An exposed patch of aromatic and aliphatic side chains poses a chemical problem: a binder must cover the greasy surface while accommodating the polar groups scattered through it. This site on a pyridoxamine 5'-phosphate oxidase family protein from the Rhizobium/Agrobacterium group was such a patch, built mostly from loops and a helix. The binder was a nanobody.

Target sequence: MLVREMTHNECLAVLRDGRLARMACAKDSTPYVVPIYYAYSGNRLYAFSMPGKKLDFLRSNPRACLQVDKSRGDHQWVSVIVDAAFRELPQEDPPGEERLHAWSLLSHHFDWWEPGGLKLQPQPQPLRAASRHIFFALDINALSGREARLGEPERVSPQ

Starting nanobody: QVQLQESGGGLVQAGGSLRLSCAASGTEVRYDPTGWYRQAPGKERELVAGIRIDGSTKYADSVKSRFTISRDNAKNTVYLQMNSLKPEDTAVYYCAAITYLSPTLAYWGQGTQVTVSS

Structure prediction before any mutation:
Amino acid sequence: MLVREMTHNECLAVLRDGRLARMACAKDSTPYVVPIYYAYSGNRLYAFSMPGKKLDFLRSNPRACLQVDKSRGDHQWVSVIVDAAFRELPQEDPPGEERLHAWSLLSHHFDWWEPGGLKLQPQPQPLRAASRHIFFALDINALSGREARLGEPERVSPQ
Amino acid sequence: QVQLQESGGGLVQAGGSLRLSCAASGTEVRYDPTGWYRQAPGKERELVAGIRIDGSTKYADSVKSRFTISRDNAKNTVYLQMNSLKPEDTAVYYCAAITYLSPTLAYWGQGTQVTVSS
């Protein structure tokens, strides 16, 4: 088992292919970590969430750390760490350009079409005047990653 | 208020064609991923076809090449063209959409009956 540092482009490839991250945030030195679905585009991650503890934390402290991993089977894996800054996207109707971009990316990855994922509503029910979901960007400041592979030990350089 | 209204169902002979319409109000279909679902008696509701915001599509294997989903943004309507119909296509057909205003909740039409006689 060998563990190596990943290149920047390798980290980006993992982010581009991934859909689920663990997002860490902090307030008053208290950490909090939750799963979040995301979409990658243009040195940013996009997501939406209901109001709650994660958004309260991020609105108080916009620094976030995300982890995305990928198993390659047989004890092989990659893990990417993303340092990012939270930026809330304004709720508008019709949607602003960046919010619509985020929605298009995120909805493309949903399996919302699957039976059992959608409930039949008796209808009509009014759509609430404002969705409680908050769309946001995570502007990437830094990436790092590690890969675990099966193989021979890497040769150590004397320098 | 968001509403979806299906139309175009009916009785048709096997091998025939129908075009279903899903007219939306209170939302714009250009922003809403939309799908057609069907439910035959005694069966679970299943996806038939879906269309994404970017216009890309997805089809159930059982209807590929026979059914075509499309969207007309000017008419605020999503269509399902059904060709080469089989008795197995007999079901209530439902339109469903997810608005960016409520991205984890779908809203559904009342359904339209399609009956294919042999």

Numbering runs sequentially along each chain, without an antibody numbering scheme. All complexes were modeled, so structures and binding outcomes alike are predictions rather than measurements.

At the start, the binder's CDR1 and CDR3 gathered around the target's W103, while its framework lay against the target's W113, L118 and L120. Each variant was compared with the baseline, the best design up to that point. Substitutions are always in the binder.

## Variant 1: A106->L

The binder's A106, in CDR3, rested on the target's L118. With leucine there, predicted binding was unchanged. The longer side chain reached the target's L120 instead, while the binder's Y37 and R45 lost contact with that pair of leucines, suggesting an even trade. Alanine stayed.

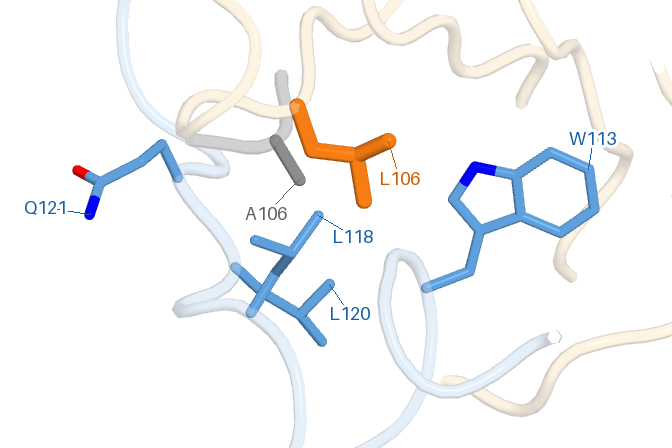
A106->L is shown with the old side chain in gray, the new one in orange, and target residues W113, L118, L120 and Q121 in blue. Here and below, any dashes link polar atoms that lie close in one sampled model; the text counts only contacts that most of the models share.

## Variant 2: I53->K

In CDR2, I53 packed against the target's helical W103 and S104. Lysine was expected to hurt and was not kept. It touched only S104, and the binder's Y100 lost its hydrogen bond to the target's D93. A flexible, charged side chain probably covered the tryptophan less well than a branched hydrocarbon.

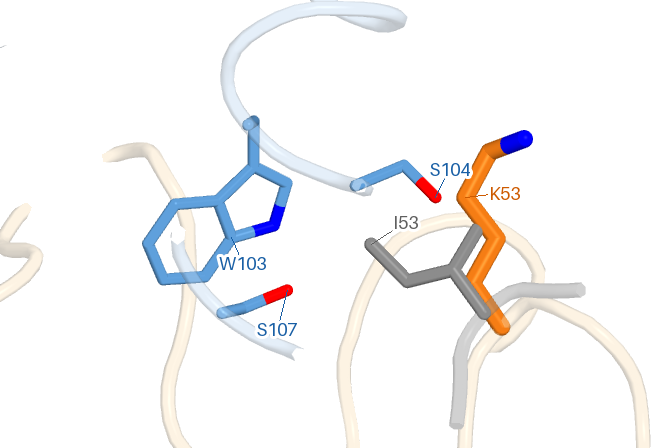
I53->K is shown with target residues W103, S104 and S107.

## Variant 3: A96->S

A96, at the base of CDR3, only grazed the target's W112. Serine left predicted binding about the same, and the baseline stood. The new hydroxyl found no lasting partner on the target, which may explain why it added nothing.

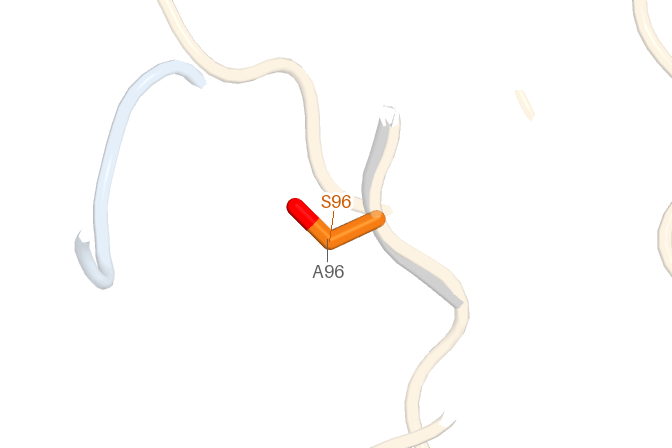
A96->S is shown with the old binder laid onto the new pose and no target residue near enough to draw.

## Variant 4: G35->F

G35 in CDR1 made marginal contact with the target's W112. Phenylalanine was expected neither to help nor to hurt. Its ring packed against the target's W112 and W113, so there was apparently room for it, but extra aromatic contact did not ensure a gain. Glycine remained.

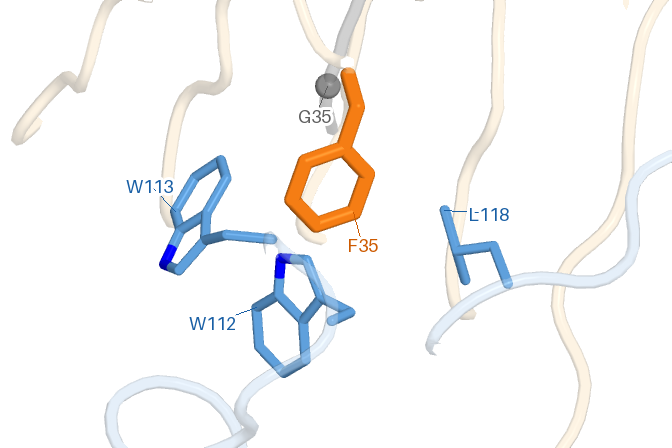
G35->F is shown with target residues W112, W113 and L118.

## Variant 5: D32->N

D32, also in CDR1, had no consistent contact with the target. Predicted binding improved with asparagine, and this variant became the baseline. N32 had no steady partner either, but the binder's Y37 gained a hydrogen bond to the backbone of the target's W112, while a few packing contacts disappeared. Removing a negative charge beside a hydrophobic interface may have helped, though the contacts did not establish this.

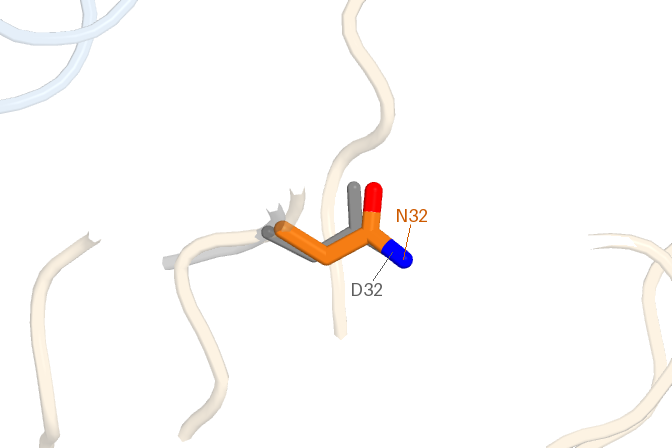
D32->N is shown with no target residue close enough to appear.

## Variant 6: S102->G

S102 sat in CDR3 without a stable target contact. The change to glycine reduced predicted binding and was discarded. Glycine brushed the target's S131 and H133, and the pose shifted: the binder's Y100 exchanged the target's D93 and P95 for R99 and F135, and the binder's P103 left the target's F48. Glycine's backbone freedom may have loosened the loop that positioned these neighbors.

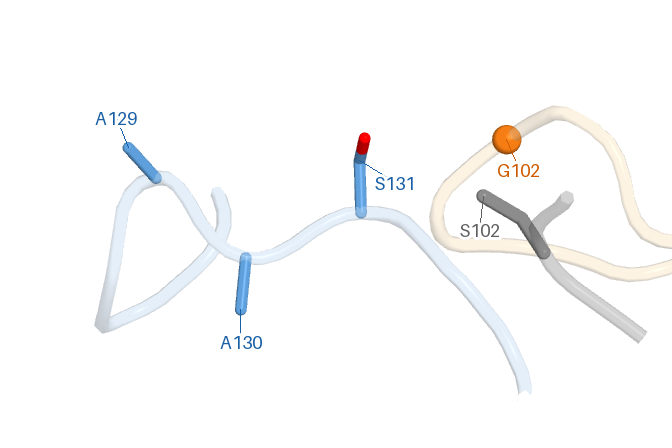
S102->G is shown with target residues A129, A130 and S131.

## Variant 7: S56->H

S56 in CDR2 lay just within reach of the target's H108. Histidine was expected to hurt, so serine stayed. The ring made no steady target contact, and the binder's distant W108 lost the target's L118. Neither change clearly explained the result.

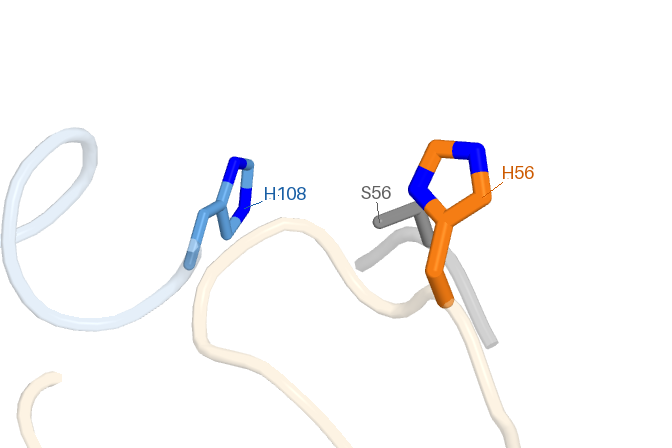
S56->H is shown with the target's H108.

## Variant 8: T104->D

In this baseline, T104 of CDR3 only skimmed the target's F48 and H133. Aspartate made no appreciable difference to predicted binding and was not adopted. It packed against H133, while the binder's Y37 and W108 lost the target's L118, possibly offsetting any benefit.

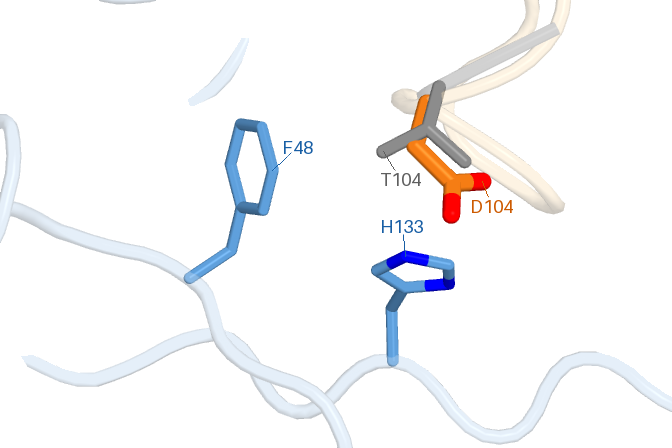
T104->D is shown with target residues F48 and H133.

## Variant 9: P33->I

P33 in CDR1 touched three target tryptophans, W103, W112 and W113. Predicted binding was essentially unchanged with isoleucine. It kept W103 and swapped the other two for the target's S107 and F110, suggesting that either nonpolar side chain could serve here. Proline was retained.

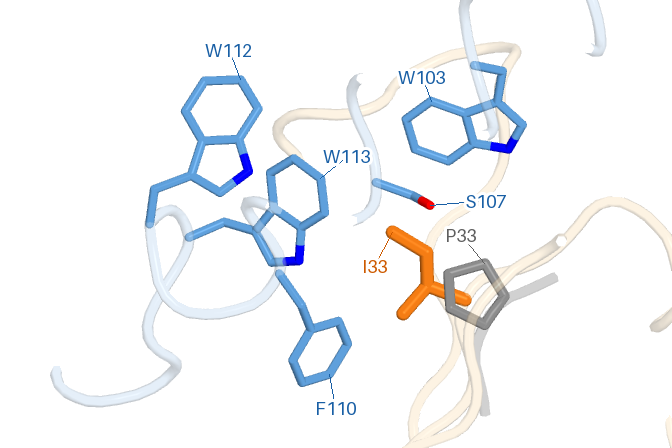
P33->I is shown with target residues W103, S107, F110, W112 and W113.

## Variant 10: S56->D

The binder's S56, lightly touching the target's H108, was next replaced with aspartate. Predicted binding was reduced, and the baseline held. Aspartate also merely grazed H108, and the binder's R45 lost the target's L120. Since histidine had fared poorly too, serine's small size may have suited this part of CDR2, although the contacts offered little explanation.

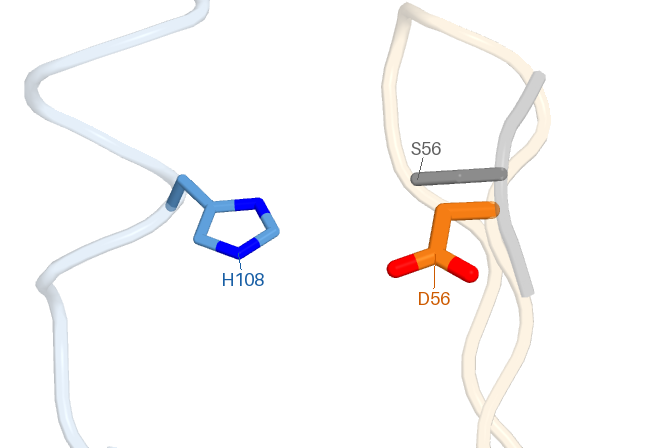
S56->D is shown with the target's H108.

## Variant 11: Y31->W

Y31 in CDR1 packed against the target's P94, P95 and L100, and its backbone hydrogen-bonded to the target's W103. Tryptophan was expected to hurt and was set aside. It preserved the L100 contact and the backbone bond but lost both prolines. Aromatic rings stack well on proline, and the smaller tyrosine probably fitted this pair better.

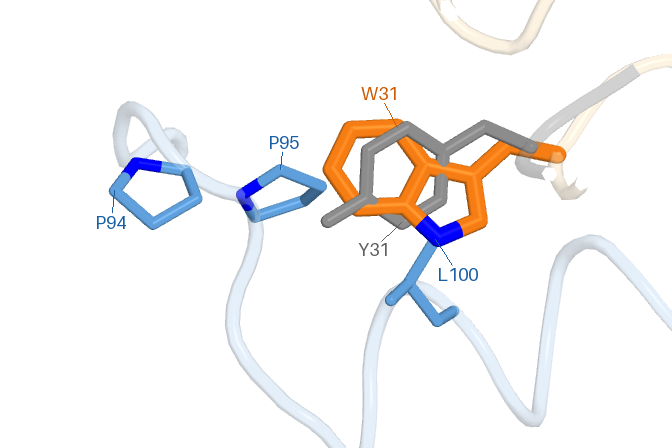
Y31->W is shown with target residues P94, P95 and L100.

## Variant 12: I98->R

I98 in CDR3 lay against the target's W103 and W112. Arginine was expected to help, and it joined N32 in the baseline. It kept both tryptophan contacts. Elsewhere, the binder's L47 and R52 gained packing on the target's F110, and R52 bonded to the backbone of the target's H108, while the binder's Y37 lost its hold on the target's W112 and L118. Arginine can cover aromatic faces with its chain and add cation–π attraction, which, together with the neighboring adjustments, could account for the gain.

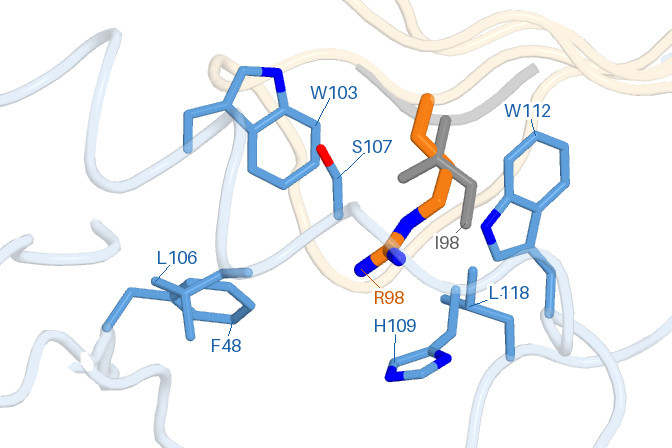
I98->R is shown with nearby target residues, including W103, H109 and W112.

## Variant 13: L105->E

L105 in CDR3 packed against the target's L127. With glutamate, predicted binding stayed about level. The new side chain left L127 and only brushed the target's Q125, suggesting that this hydrophobic contact was dispensable. Leucine stayed in the baseline.

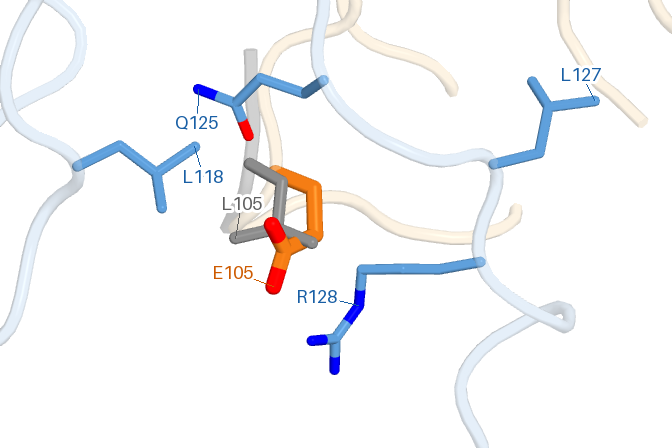
L105->E is shown with target residues L118, Q125, L127 and R128.

## Variant 14: A106->L

The binder's A106 now rested on the target's W112, giving this substitution different surroundings. Predicted binding was again unchanged. Leucine touched the target's W113 instead, apparently another even exchange, and was not carried forward.

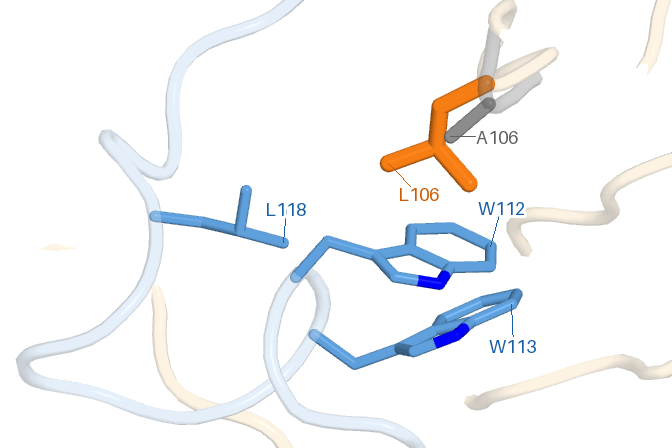
A106->L is shown with target residues W112, W113 and L118.

## Variant 15: I51->L

I51 in CDR2 made only glancing contact with the target's F110. Leucine improved predicted binding and entered the baseline alongside N32 and R98. Its own contact was just as slight, but the binder's N32 gained a hydrogen bond to the target's W103, and the binder's Y94 reached the target's L120. Moving the side chain's branch point may have adjusted packing within the nanobody, making the effect indirect.

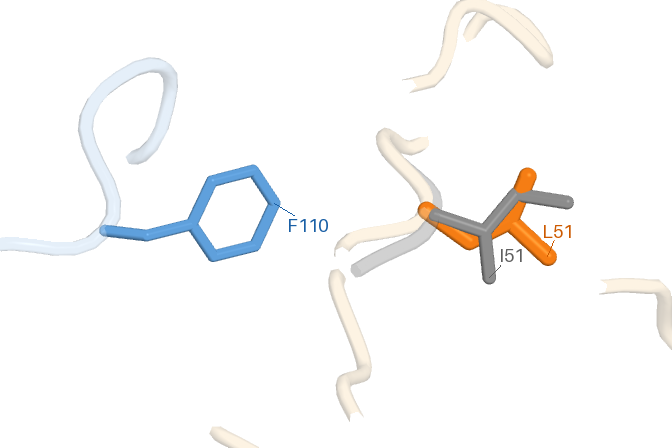
I51->L is shown with the target's F110.

## Variant 16: P103->V

P103 in CDR3 nestled among the target's F48, W103, H133 and F135. Predicted binding was reduced with valine, so proline stayed. Valine touched the same residues, but the binder's Y37 lost a hydrogen bond to the backbone of the target's F110, and the binder's Y94 lost the target's L120. Proline's ring probably supplied a shape or backbone restraint that valine could not.

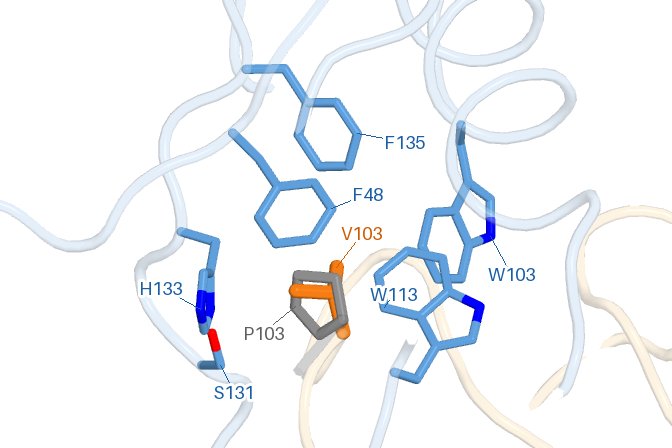
P103->V is shown with target residues including F48, W103, H133 and F135.

## Variant 17: L101->R

L101 in CDR3 hydrogen-bonded through its backbone to the target's S131. Arginine left predicted binding unchanged and was not kept. It preserved that bond and added a salt bridge to the target's D93, while the binder's Y94 lost the target's L120. The cost of stripping water from both charges may have canceled their attraction.

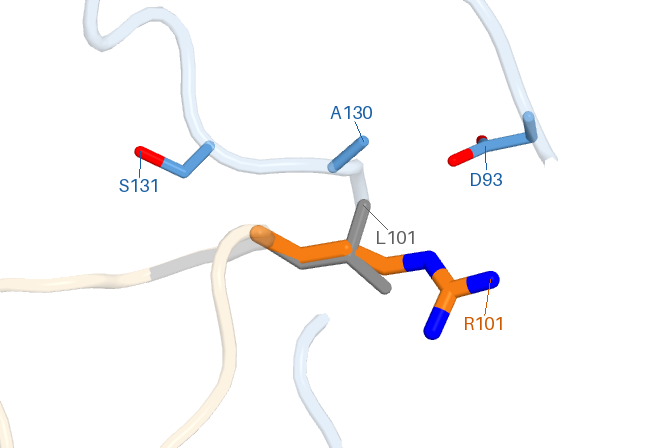
L101->R is shown with target residues D93, A130 and S131.

## The resulting design

The best design was variant 15, carrying D32->N/I51->L/I98->R. Its predicted binding was greatly improved over the start, and its interface was modeled with confidence.

Final nanobody: QVQLQESGGGLVQAGGSLRLSCAASGTEVRYNPTGWYRQAPGKERELVAGLRIDGSTKYADSVKSRFTISRDNAKNTVYLQMNSLKPEDTAVYYCAARTYLSPTLAYWGQGTQVTVSS

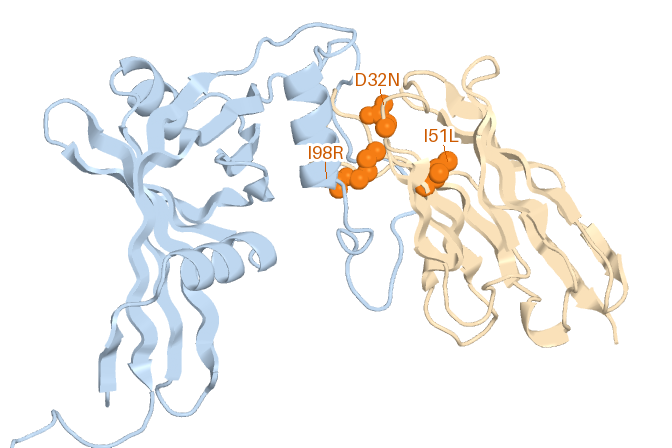
The whole final complex is shown with the target in pale blue, the binder in pale orange, and side chains that differ from the start as orange spheres.

## What this target wanted

The predictions favored a binder that surrounded the target's W103, with arginine at binder position 98 also reaching the target's W112, a nonpolar residue at 33, and isoleucine at 53. Tyrosine at binder position 31 suited the target's P94 and P95, and proline at 103 suited the aromatic cluster of F48, W103, H133 and F135. The binder's Y100 bonded to the target's D93, and its R52 engaged the target's H108 and F110, though neither binder residue was varied.

At binder positions with little direct contact, the models preferred neutral asparagine at 32, leucine at 51, and serine at 56 and 102. They disfavored tryptophan at 31, lysine at 53, histidine or aspartate at 56, glycine at 102 and valine at 103. Extra bulk at 35 or 106 and a salt bridge from 101 brought no predicted gain. Overall, the predictions favored close-fitting cover for the target's rings, presented by loops that held their shape.